Interviewer: The target is an HD domain-containing protein from Acidobacteriota, and the sequence may be one domain of it: MALHHHGDVGEASYATVPHMVRIYSKLGVFDWHAFAIVACIELCRGERDNPPLPRWLEEDYSRAIHELAETGISQFLQLKDVEDVRAVLSILAIAKGARLHAKFLLEFTDDELLELESKL
The binder is a nanobody, and its starting sequence is: QVQLQESGGGLVQAGGSLRLSCAASGRTLSTYNFGWFRKAPGKEREFVAAILGITGVTYYADSVKGRFAFSRDNAKNTVYLQMNSLKPEDTAVYYCVARFFGRGSIREAGAYDYWGQGTQVTVSS

Here is the predicted structure of the unmutated complex.
């Protein structure tokens, strides 16, 4: 998927989410970028100075996340790479409102999480 | 695209302090992972520190832990590396690095898409 490395999170980034999900749904194979980028955009959406989701986009954006979650569920047991598993789990967590868990699922590698765990 | 401009390098005596700054262009700071790598003559690039964009968690190389502190100022689109208790072995060109998002560990140089030009830090005995 070519929709990578946006310079910031804003209304343009939010508007790409339904488009990215639509493209991915036609792809027919697993694509980590679809899950990871959508998760990153959503998890940053309420942070700092990022603008709110425009009202005209709300339904399409929400539907796109739930559609991506359904696709992730259908592919989940075939995933072999932990990074792929984490990206899908992050989207599932987002779709069910488990936002803090989604951040941890998305952002930490195993080694980073083990290091964080050792400080508990 | 993100452009990174480092500043704050220079010559300092052992035991001294420097603060490196890295100004990021555009509206990129709030979601990006940022890091610092360093390159000394005859050595490979070495991870120094990183800050995760979403959670704000910081990581440090063992050689700098407790002496260096990574921070960010979103209002200025700038990240900082406060370097205290400097040693001659900290002498290197320091590079600010960033990624919007990507696979792999924030400790790996290959994980970062954007690199600054570098700023020289020289620690004299």
């Amino acid at each position: 998927m070519a929709l990578h490395h946006h310079g910031d999170v804003g209304e343009a980034s939010y508007a790409t989410v339904p488009h990215m999900v639509r493209i991915y749904s036609k792809l027919g194979v697993f694509d980590w970028h679809a899950f990871a980028i959508v998760a990153c955009i959503e998890l940053c959406r309420g942070e700092r100075d990022n603008p709110p989701l425009p009202r005209w986009l709300e339904e399409d954006y929400s539907r796109a996340i739930h559609e991506l979650a359904e696709t992730g569920i259908s592919q989940f047991l075939q995933l072999k790479d932990v990074e792929d598993v984490r990206a899908v789990l992050s989207i599932l967590a987002i779709a069910k409102g488990a936002r803090l868990h989604a951040k941890f699922l998305l952002e930490f590698t195993d080694d980073e999480l083990l290091e964080l765990e050792s400080k508990l | 695209q993100v452009q990174l401009q480092e500043s704050g390098g220079g010559l300092v005596q052992a035991g001294g302090s420097l603060r490196l700054s890295c100004a990021a262009s555009g509206r990129t700071l709030s979601t990006y992972n940022f890091g610092w790598f360093r390159k000394a003559p005859g050595k490979e690039r070495e991870f120094v520190a990183a800050i995760l964009g979403i959670t704000g968690v910081t990581y440090y190389a063992d050689s700098v832990k407790g002496r260096f502190a990574f921070s960010r100022d979103n209002a200025k689109n700038t990240v900082y590396l406060q370097m205290n208790s400097l040693k001659p072995e900290d002498t290197a060109v320091y590079y600010c690095v960033a990624r919007f998002f990507g696979r792999g560990s924030i400790r790996e140089a290959g994980a970062y898409d954007y690199w600054g030009q570098g700023t020289q830090v020289t620690v004299s005995s």
How does this design sit on the target?

Designer: One caution first: the structures and the binding outcomes discussed here all come from a computer model, not from measurement. Residue numbers simply count along each chain. In the modelled complex, all three CDR loops touch the target. In CDR1, binder Arg27 pairs with target Asp8. In CDR2, binder Leu52, Ile54, Thr55, Val57 and Tyr59 gather around target Glu107, Phe108 and Glu112. In CDR3, binder Phe101 rests against target Trp32, Ala36, Cys40 and Leu106, while binder Arg103 faces target Asp81, Glu83 and Asp84. So the surface mixes greasy patches with many acids. This design is the first reference.

Interviewer: Take Y32H/R103I. How would this double edit change the interaction with the target?

Designer: Binder Tyr32, in CDR1, has no lasting target contact. Binder Arg103, in CDR3, lies against target Trp32 and forms salt bridges with Asp81, Glu83 and Asp84. The mutant is predicted to weaken the interaction, so the reference stays. The model gives no dependable placement for either new side chain. A likely reason is that isoleucine has no charge to offer those acids, though the histidine edit could contribute.

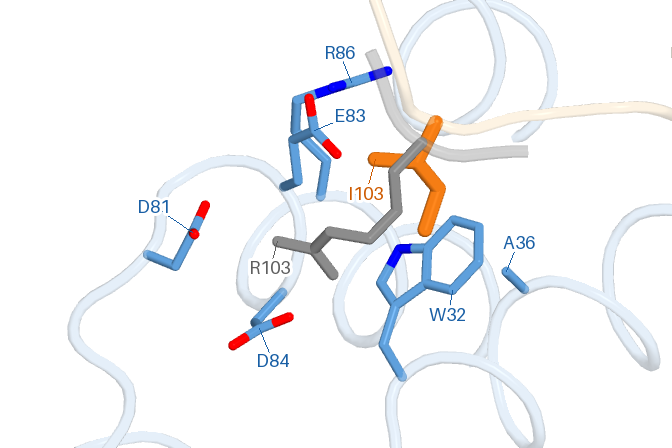
R103I on the binder, with the old side chain gray, the new one orange and target residues blue, among them Trp32, Asp81, Glu83 and Asp84. The close-ups each come from a single predicted structure, whose polar contacts are dashed; the text goes by what most predictions agree on, which may be fewer bonds.

Interviewer: Next is L52F, in CDR2. With respect to the target, is this mutant predicted to bind more tightly than the reference?

Designer: Leu52 touches target Glu107 and Phe108. Yes, tighter binding is predicted, and L52F is carried into the new reference. Phe52 keeps both contacts and adds target Glu112. Nearby, binder Thr55 gains contact with target Lys103 and Phe104. The probable benefit is a larger aromatic surface beside target Phe108, and as a single edit it earns the credit.

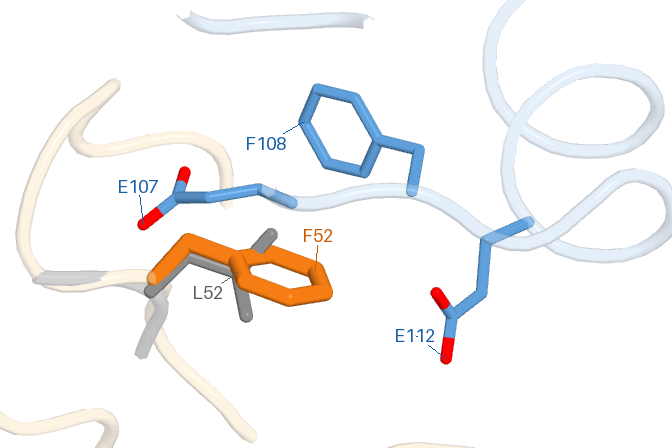
L52F on the binder, beside target Glu107, Phe108 and Glu112.

Interviewer: Is R27K/T55V expected to be affinity-enhancing or affinity-reducing?

Designer: Binder Arg27 touches target Asp8. Binder Thr55 meets target Lys103, Phe104, Glu107 and Phe108, with hydrogen bonds to Glu107 from both its backbone and its side chain. The mutant is expected to be strongly reducing, and the reference is kept. Neither new residue is placed reliably, so the contacts don't explain the size of the drop or say which edit matters more.

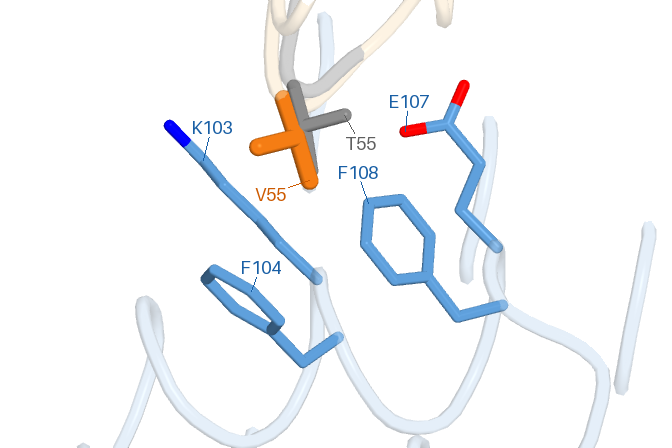
T55V on the binder, near target Lys103, Phe104, Glu107 and Phe108.

Interviewer: I'm worried N33K/V57L might wreck binding. Should I be?

Designer: Binder Asn33, in CDR1, makes only slight contact with target Glu107, and binder Val57, in CDR2, lies on target Phe108. Yes, binding is predicted to worsen greatly, so neither edit is kept. Yet Lys33 gains a hydrogen bond to the backbone of target Glu107 and a salt bridge with Glu112, and Leu57 still touches Phe108. Elsewhere, binder Arg27, Ile54 and Thr55 lose contacts with target Asp8, Cys40 and Lys103, respectively. Perhaps the new charge pairs come at the expense of those neighbours.

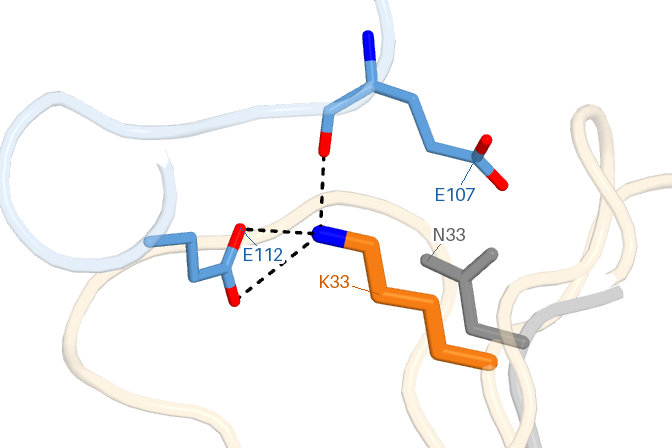
N33K on the binder, close to target Glu107 and Glu112.

Interviewer: Now F101L/I106L, both in CDR3. Is this mutant predicted to be the better binder?

Designer: Phe101 sits against target Trp32 and Ala36. Ile106 touches target Glu112 and makes a backbone hydrogen bond to it. No, the mutant is predicted to be comparable, and the reference doesn't change. Leu101 still reaches Trp32 and Ala36 and adds target Ile37, while Leu106 keeps the backbone bond. One greasy side chain replaces another in each case, which probably explains the small effect.

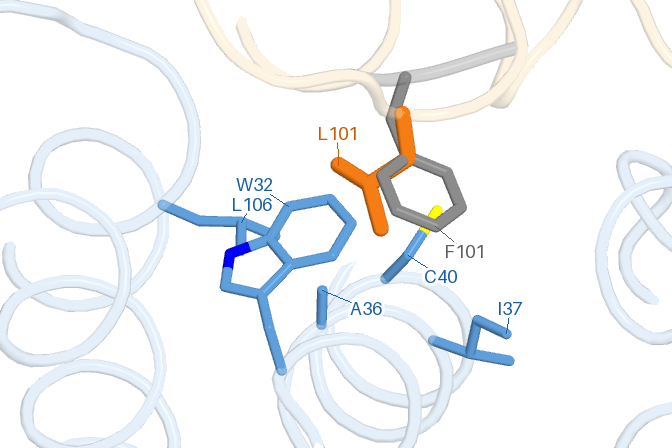
F101L on the binder, facing target Trp32, Ala36, Ile37, Cys40 and Leu106.

Interviewer: Back to CDR1 with L29F/N33I. How would that change the interaction?

Designer: Binder Leu29 only grazes target Asp8, and Asn33 has its slight contact with Glu107. The pair is predicted to weaken binding, so the reference holds. Phe29 just brushes target His6, and Ile33 has no stable contact. Binder Phe101 also moves off target Trp32 and Ala36 and onto Cys40. The two edits can't be separated from this mutant alone.

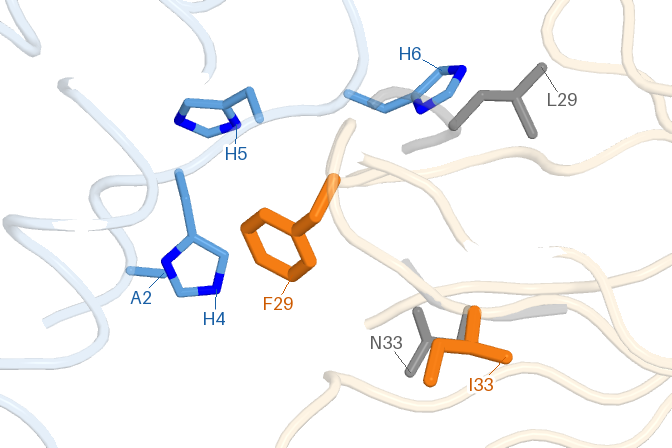
L29F/N33I, with the old binder laid onto the new pose, near target Ala2, His4, His5 and His6.

Interviewer: Is G53R, in CDR2, predicted to bind more tightly than the reference?

Designer: Gly53 offers a backbone hydrogen bond to target Glu107. No, binding is predicted to be essentially unchanged, and Gly53 remains in the reference. Arg53 forms a salt bridge with target Glu47 but no longer shows the bond to Glu107. The gain and the loss may roughly cancel.

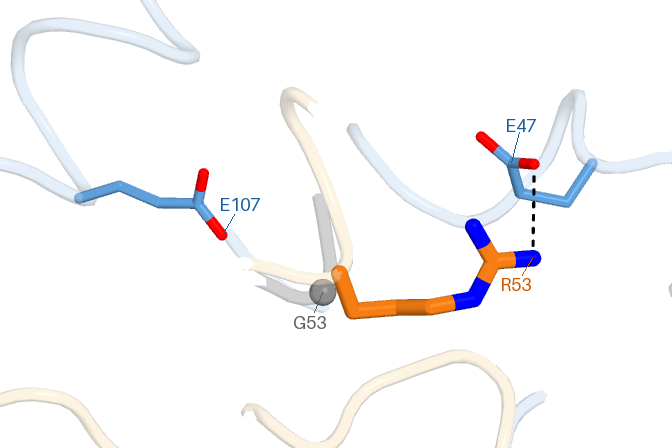
G53R on the binder, between target Glu47 and Glu107.

Interviewer: Is L29F by itself expected to be enhancing or reducing?

Designer: Leu29 has only that faint touch on target Asp8. It is expected to be neither, and the reference stays put. Phe29 finds no stable contact, so the side chain here probably matters little. The comparison is useful: since L29F alone is predicted to be neutral, the loss seen with L29F/N33I points to N33I, or to the two edits acting together.

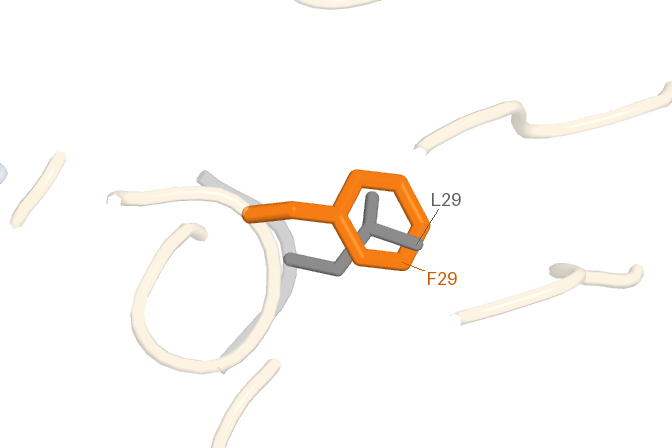
L29F on the binder, with no target residue close enough to be drawn.

Interviewer: I'm worried V57T/T58I might wreck binding. Should I be?

Designer: Val57 lies on target Phe108, and binder Thr58 makes a backbone hydrogen bond to target Lys119. Yes, binding is predicted to worsen, though not drastically, and the reference is retained. Thr57 still touches Phe108, but Ile58 keeps only a trace of contact with Lys119. A more polar residue beside Phe108 may suit the spot less well, but the edits aren't separated.

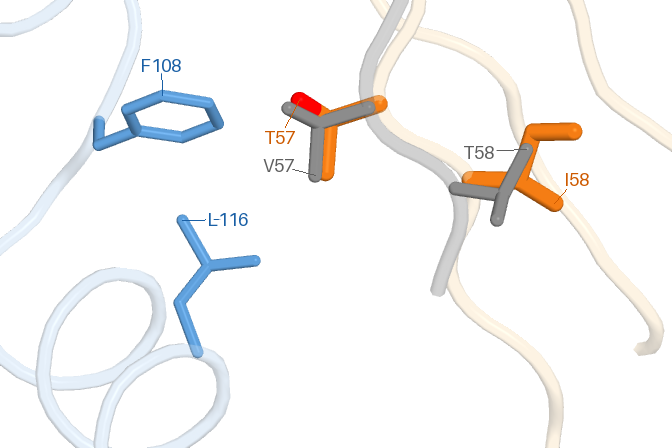
V57T/T58I on the binder, near target Phe108 and Leu116.

Interviewer: Is F100P/S105K, in CDR3, predicted to be the better binder?

Designer: Phe100 touches target His6, Gly7 and Cys40, while Ser105 has marginal contact with Thr109 and Glu112. No, the mutant is predicted to be worse, and it is set aside. Pro100 has no stable contact, whereas Lys105 gains a salt bridge with target Asp111. The likely cost is the greasy surface lost at position 100, which one new charge pair doesn't appear to repay.

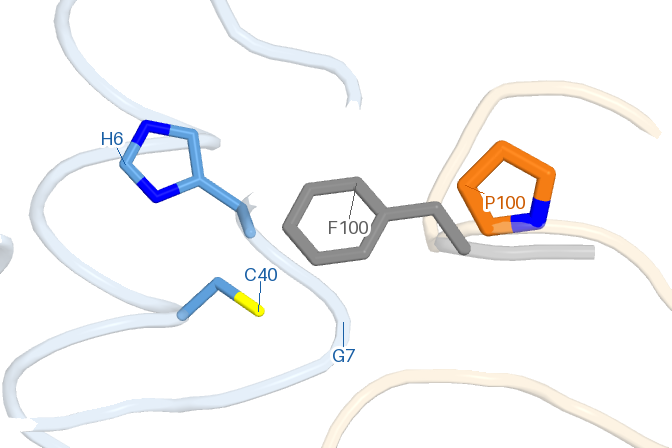
F100P on the binder, beside target His6, Gly7 and Cys40.

Interviewer: How would T31M/T55M change the interaction?

Designer: Binder Thr31, in CDR1, touches target Val9, Cys40 and Cys44. Thr55 has the same contacts and two hydrogen bonds as before. The mutant likely wouldn't change binding, by prediction, so the reference stands. Met31 keeps Val9 and Cys44. Met55 keeps all four neighbours and the backbone bond to Glu107, losing only the side-chain one. Preserved contact probably offsets that loss, so the missing side-chain bond alone is unlikely to account for the sharp drop with R27K/T55V.

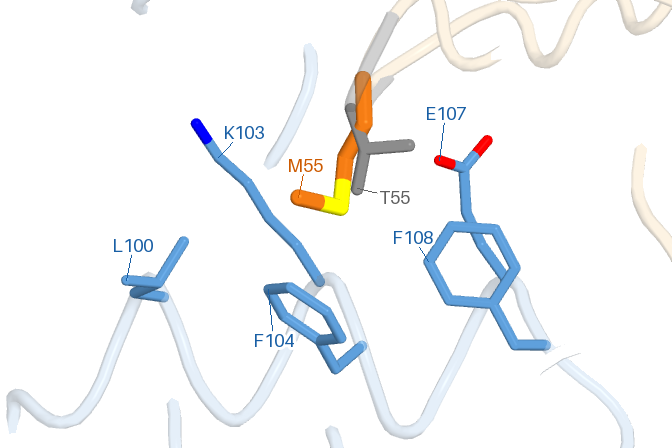
T55M on the binder, among target Leu100, Lys103, Phe104, Glu107 and Phe108.

Interviewer: Is F52P/Y59W predicted to bind more tightly than the reference?

Designer: Phe52 touches target Glu107, Phe108 and Glu112. Binder Tyr59 touches Phe108, Glu112 and Glu115, and its side chain hydrogen-bonds to the backbone of Glu112. No, binding is predicted to be far weaker, and both edits are dropped. Pro52 keeps only Glu107. Trp59 retains its neighbours and adds target Leu116, but loses the hydrogen bond. Proline's smaller surface is a plausible culprit, with Trp59 not cleared.

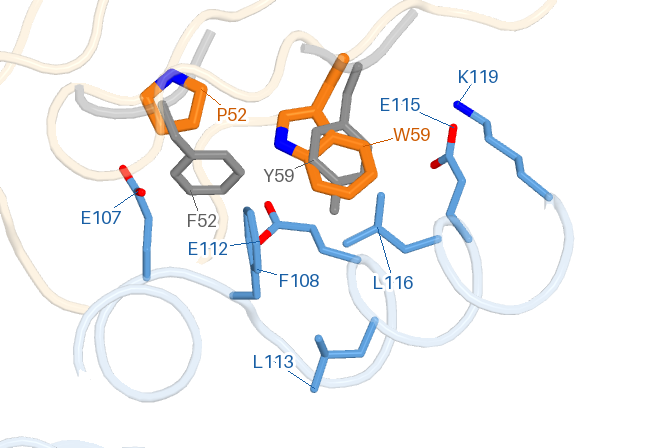
F52P/Y59W on the binder, around target Glu107, Phe108, Glu112, Glu115 and Leu116.

Interviewer: Is S30Y/Y59F expected to be enhancing or reducing?

Designer: Binder Ser30, in CDR1, hydrogen-bonds to target Asn50, and Tyr59 has the contacts just described. Expected to be enhancing: both edits enter the new reference. Tyr30 now lies against target Asp8 and Glu47, with a backbone hydrogen bond to Asp8. Phe59 gives up its hydrogen bond but adds Leu116. More aromatic contact at position 30 may be what helps, though the edits arrive together and share the credit.

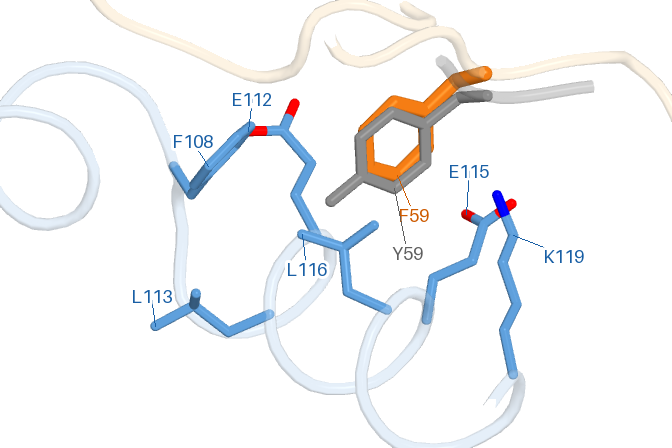
Y59F on the binder, near target Phe108, Glu112, Glu115 and Leu116.

Interviewer: I'm worried I54V/F59Y might wreck binding. Should I be?

Designer: Binder Ile54 touches target Cys40, Leu43, Lys103 and Glu107 and makes a backbone hydrogen bond to Glu107. Phe59 touches Phe108, Glu112, Glu115 and Leu116. Yes, binding is predicted to worsen greatly, so the reference keeps Ile54 and Phe59. Val54 loses Cys40 and Leu43, while Tyr59 keeps its neighbours and regains the bond to the backbone of Glu112. The shorter valine probably leaves greasy surface uncovered, but F59Y may also contribute.

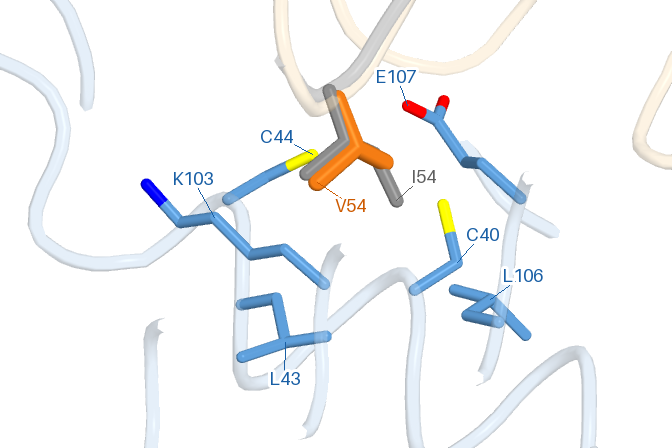
I54V on the binder, facing target Cys40, Leu43, Lys103 and Glu107.

Interviewer: G53R returns, now as G53R/F101M. Is this mutant predicted to be the better binder?

Designer: Gly53 has its backbone bond to target Glu107, and Phe101 touches Trp32, Ala36, Ile37 and Cys40. Yes, it is predicted to be better, and both edits join the reference. Arg53 forms salt bridges with target Asp8 and Glu47, touches Cys44 and keeps the backbone bond. Met101 touches Ala36, Cys40 and Leu106. The whole pose shifts, bringing binder Phe100 onto target Trp32 and His33. Arginine's charge near two acids probably helps, but F101M and the shift can't be disentangled from it.

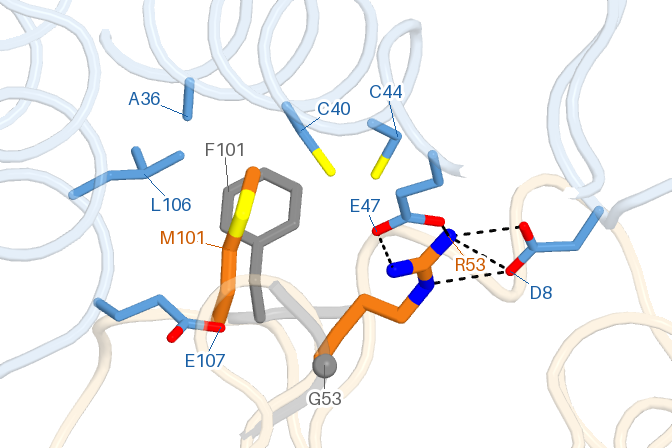
G53R/F101M on the binder, near target Asp8, Cys40, Glu47, Leu106 and Glu107.

Interviewer: And Y30F/F100L: how would it change the interaction?

Designer: Tyr30 now touches target Asp8, Val9, Cys40 and Ile41, and Phe100 touches Trp32, His33 and Ile37. It likely wouldn't change binding, according to the prediction, so the reference remains. Phe30 loses only Asp8, while Leu100 keeps only Trp32. Enough greasy contact probably survives at both positions.

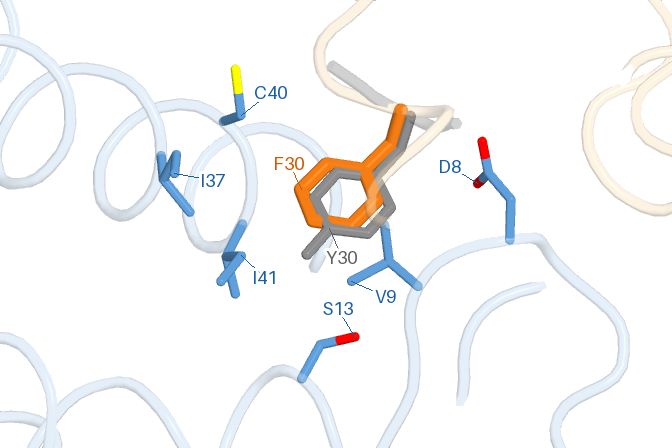
Y30F on the binder, beside target Asp8, Val9, Cys40 and Ile41.

Interviewer: Which design comes out on top overall?

Designer: The reference carrying S30Y, L52F, G53R, Y59F and F101M, predicted to bind far better than the starting design: QVQLQESGGGLVQAGGSLRLSCAASGRTLYTYNFGWFRKAPGKEREFVAAIFRITGVTFYADSVKGRFAFSRDNAKNTVYLQMNSLKPEDTAVYYCVARFMGRGSIREAGAYDYWGQGTQVTVSS

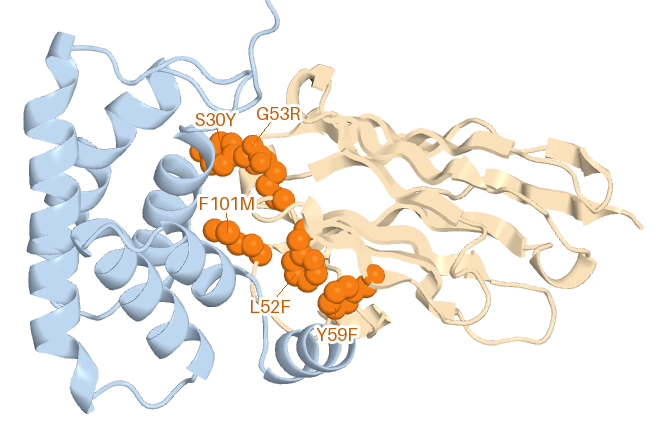
The whole final complex, with the target pale blue, the binder pale orange and the side chains that differ from the start shown as orange spheres.

Interviewer: So what does this target want from a binder?

Designer: The predictions favor broad greasy contact, with positive charge placed near the acids. At binder position 52, they favor phenylalanine against target Phe108. Position 54 seems to want isoleucine's full bulk, and position 59 does well with phenylalanine, though both readings rest on paired edits. Position 30 seems to favor an aromatic, and its hydroxyl looks dispensable, again from paired edits. Positions 100 and 101 accept different greasy side chains, but proline at 100 looks risky.

For charge, arginine at 53 suits target Asp8 and Glu47, although it is predicted to be neutral when tried alone in an earlier reference. Arginine at 103 is best kept near the acidic patch, with the caveat that its replacement was only seen alongside Y32H.

The predictions favor leaving Asn33 in place: both lysine and isoleucine appear in weaker mutants. The same goes for Val57, since neither mutant that changes it does well, though neither position is tested in isolation. At 55, methionine seems tolerated, while valine appears only in a much weaker pair. And don't count a new salt bridge as a gain by itself: Lys33 and Lys105 each form one in mutants predicted to bind worse.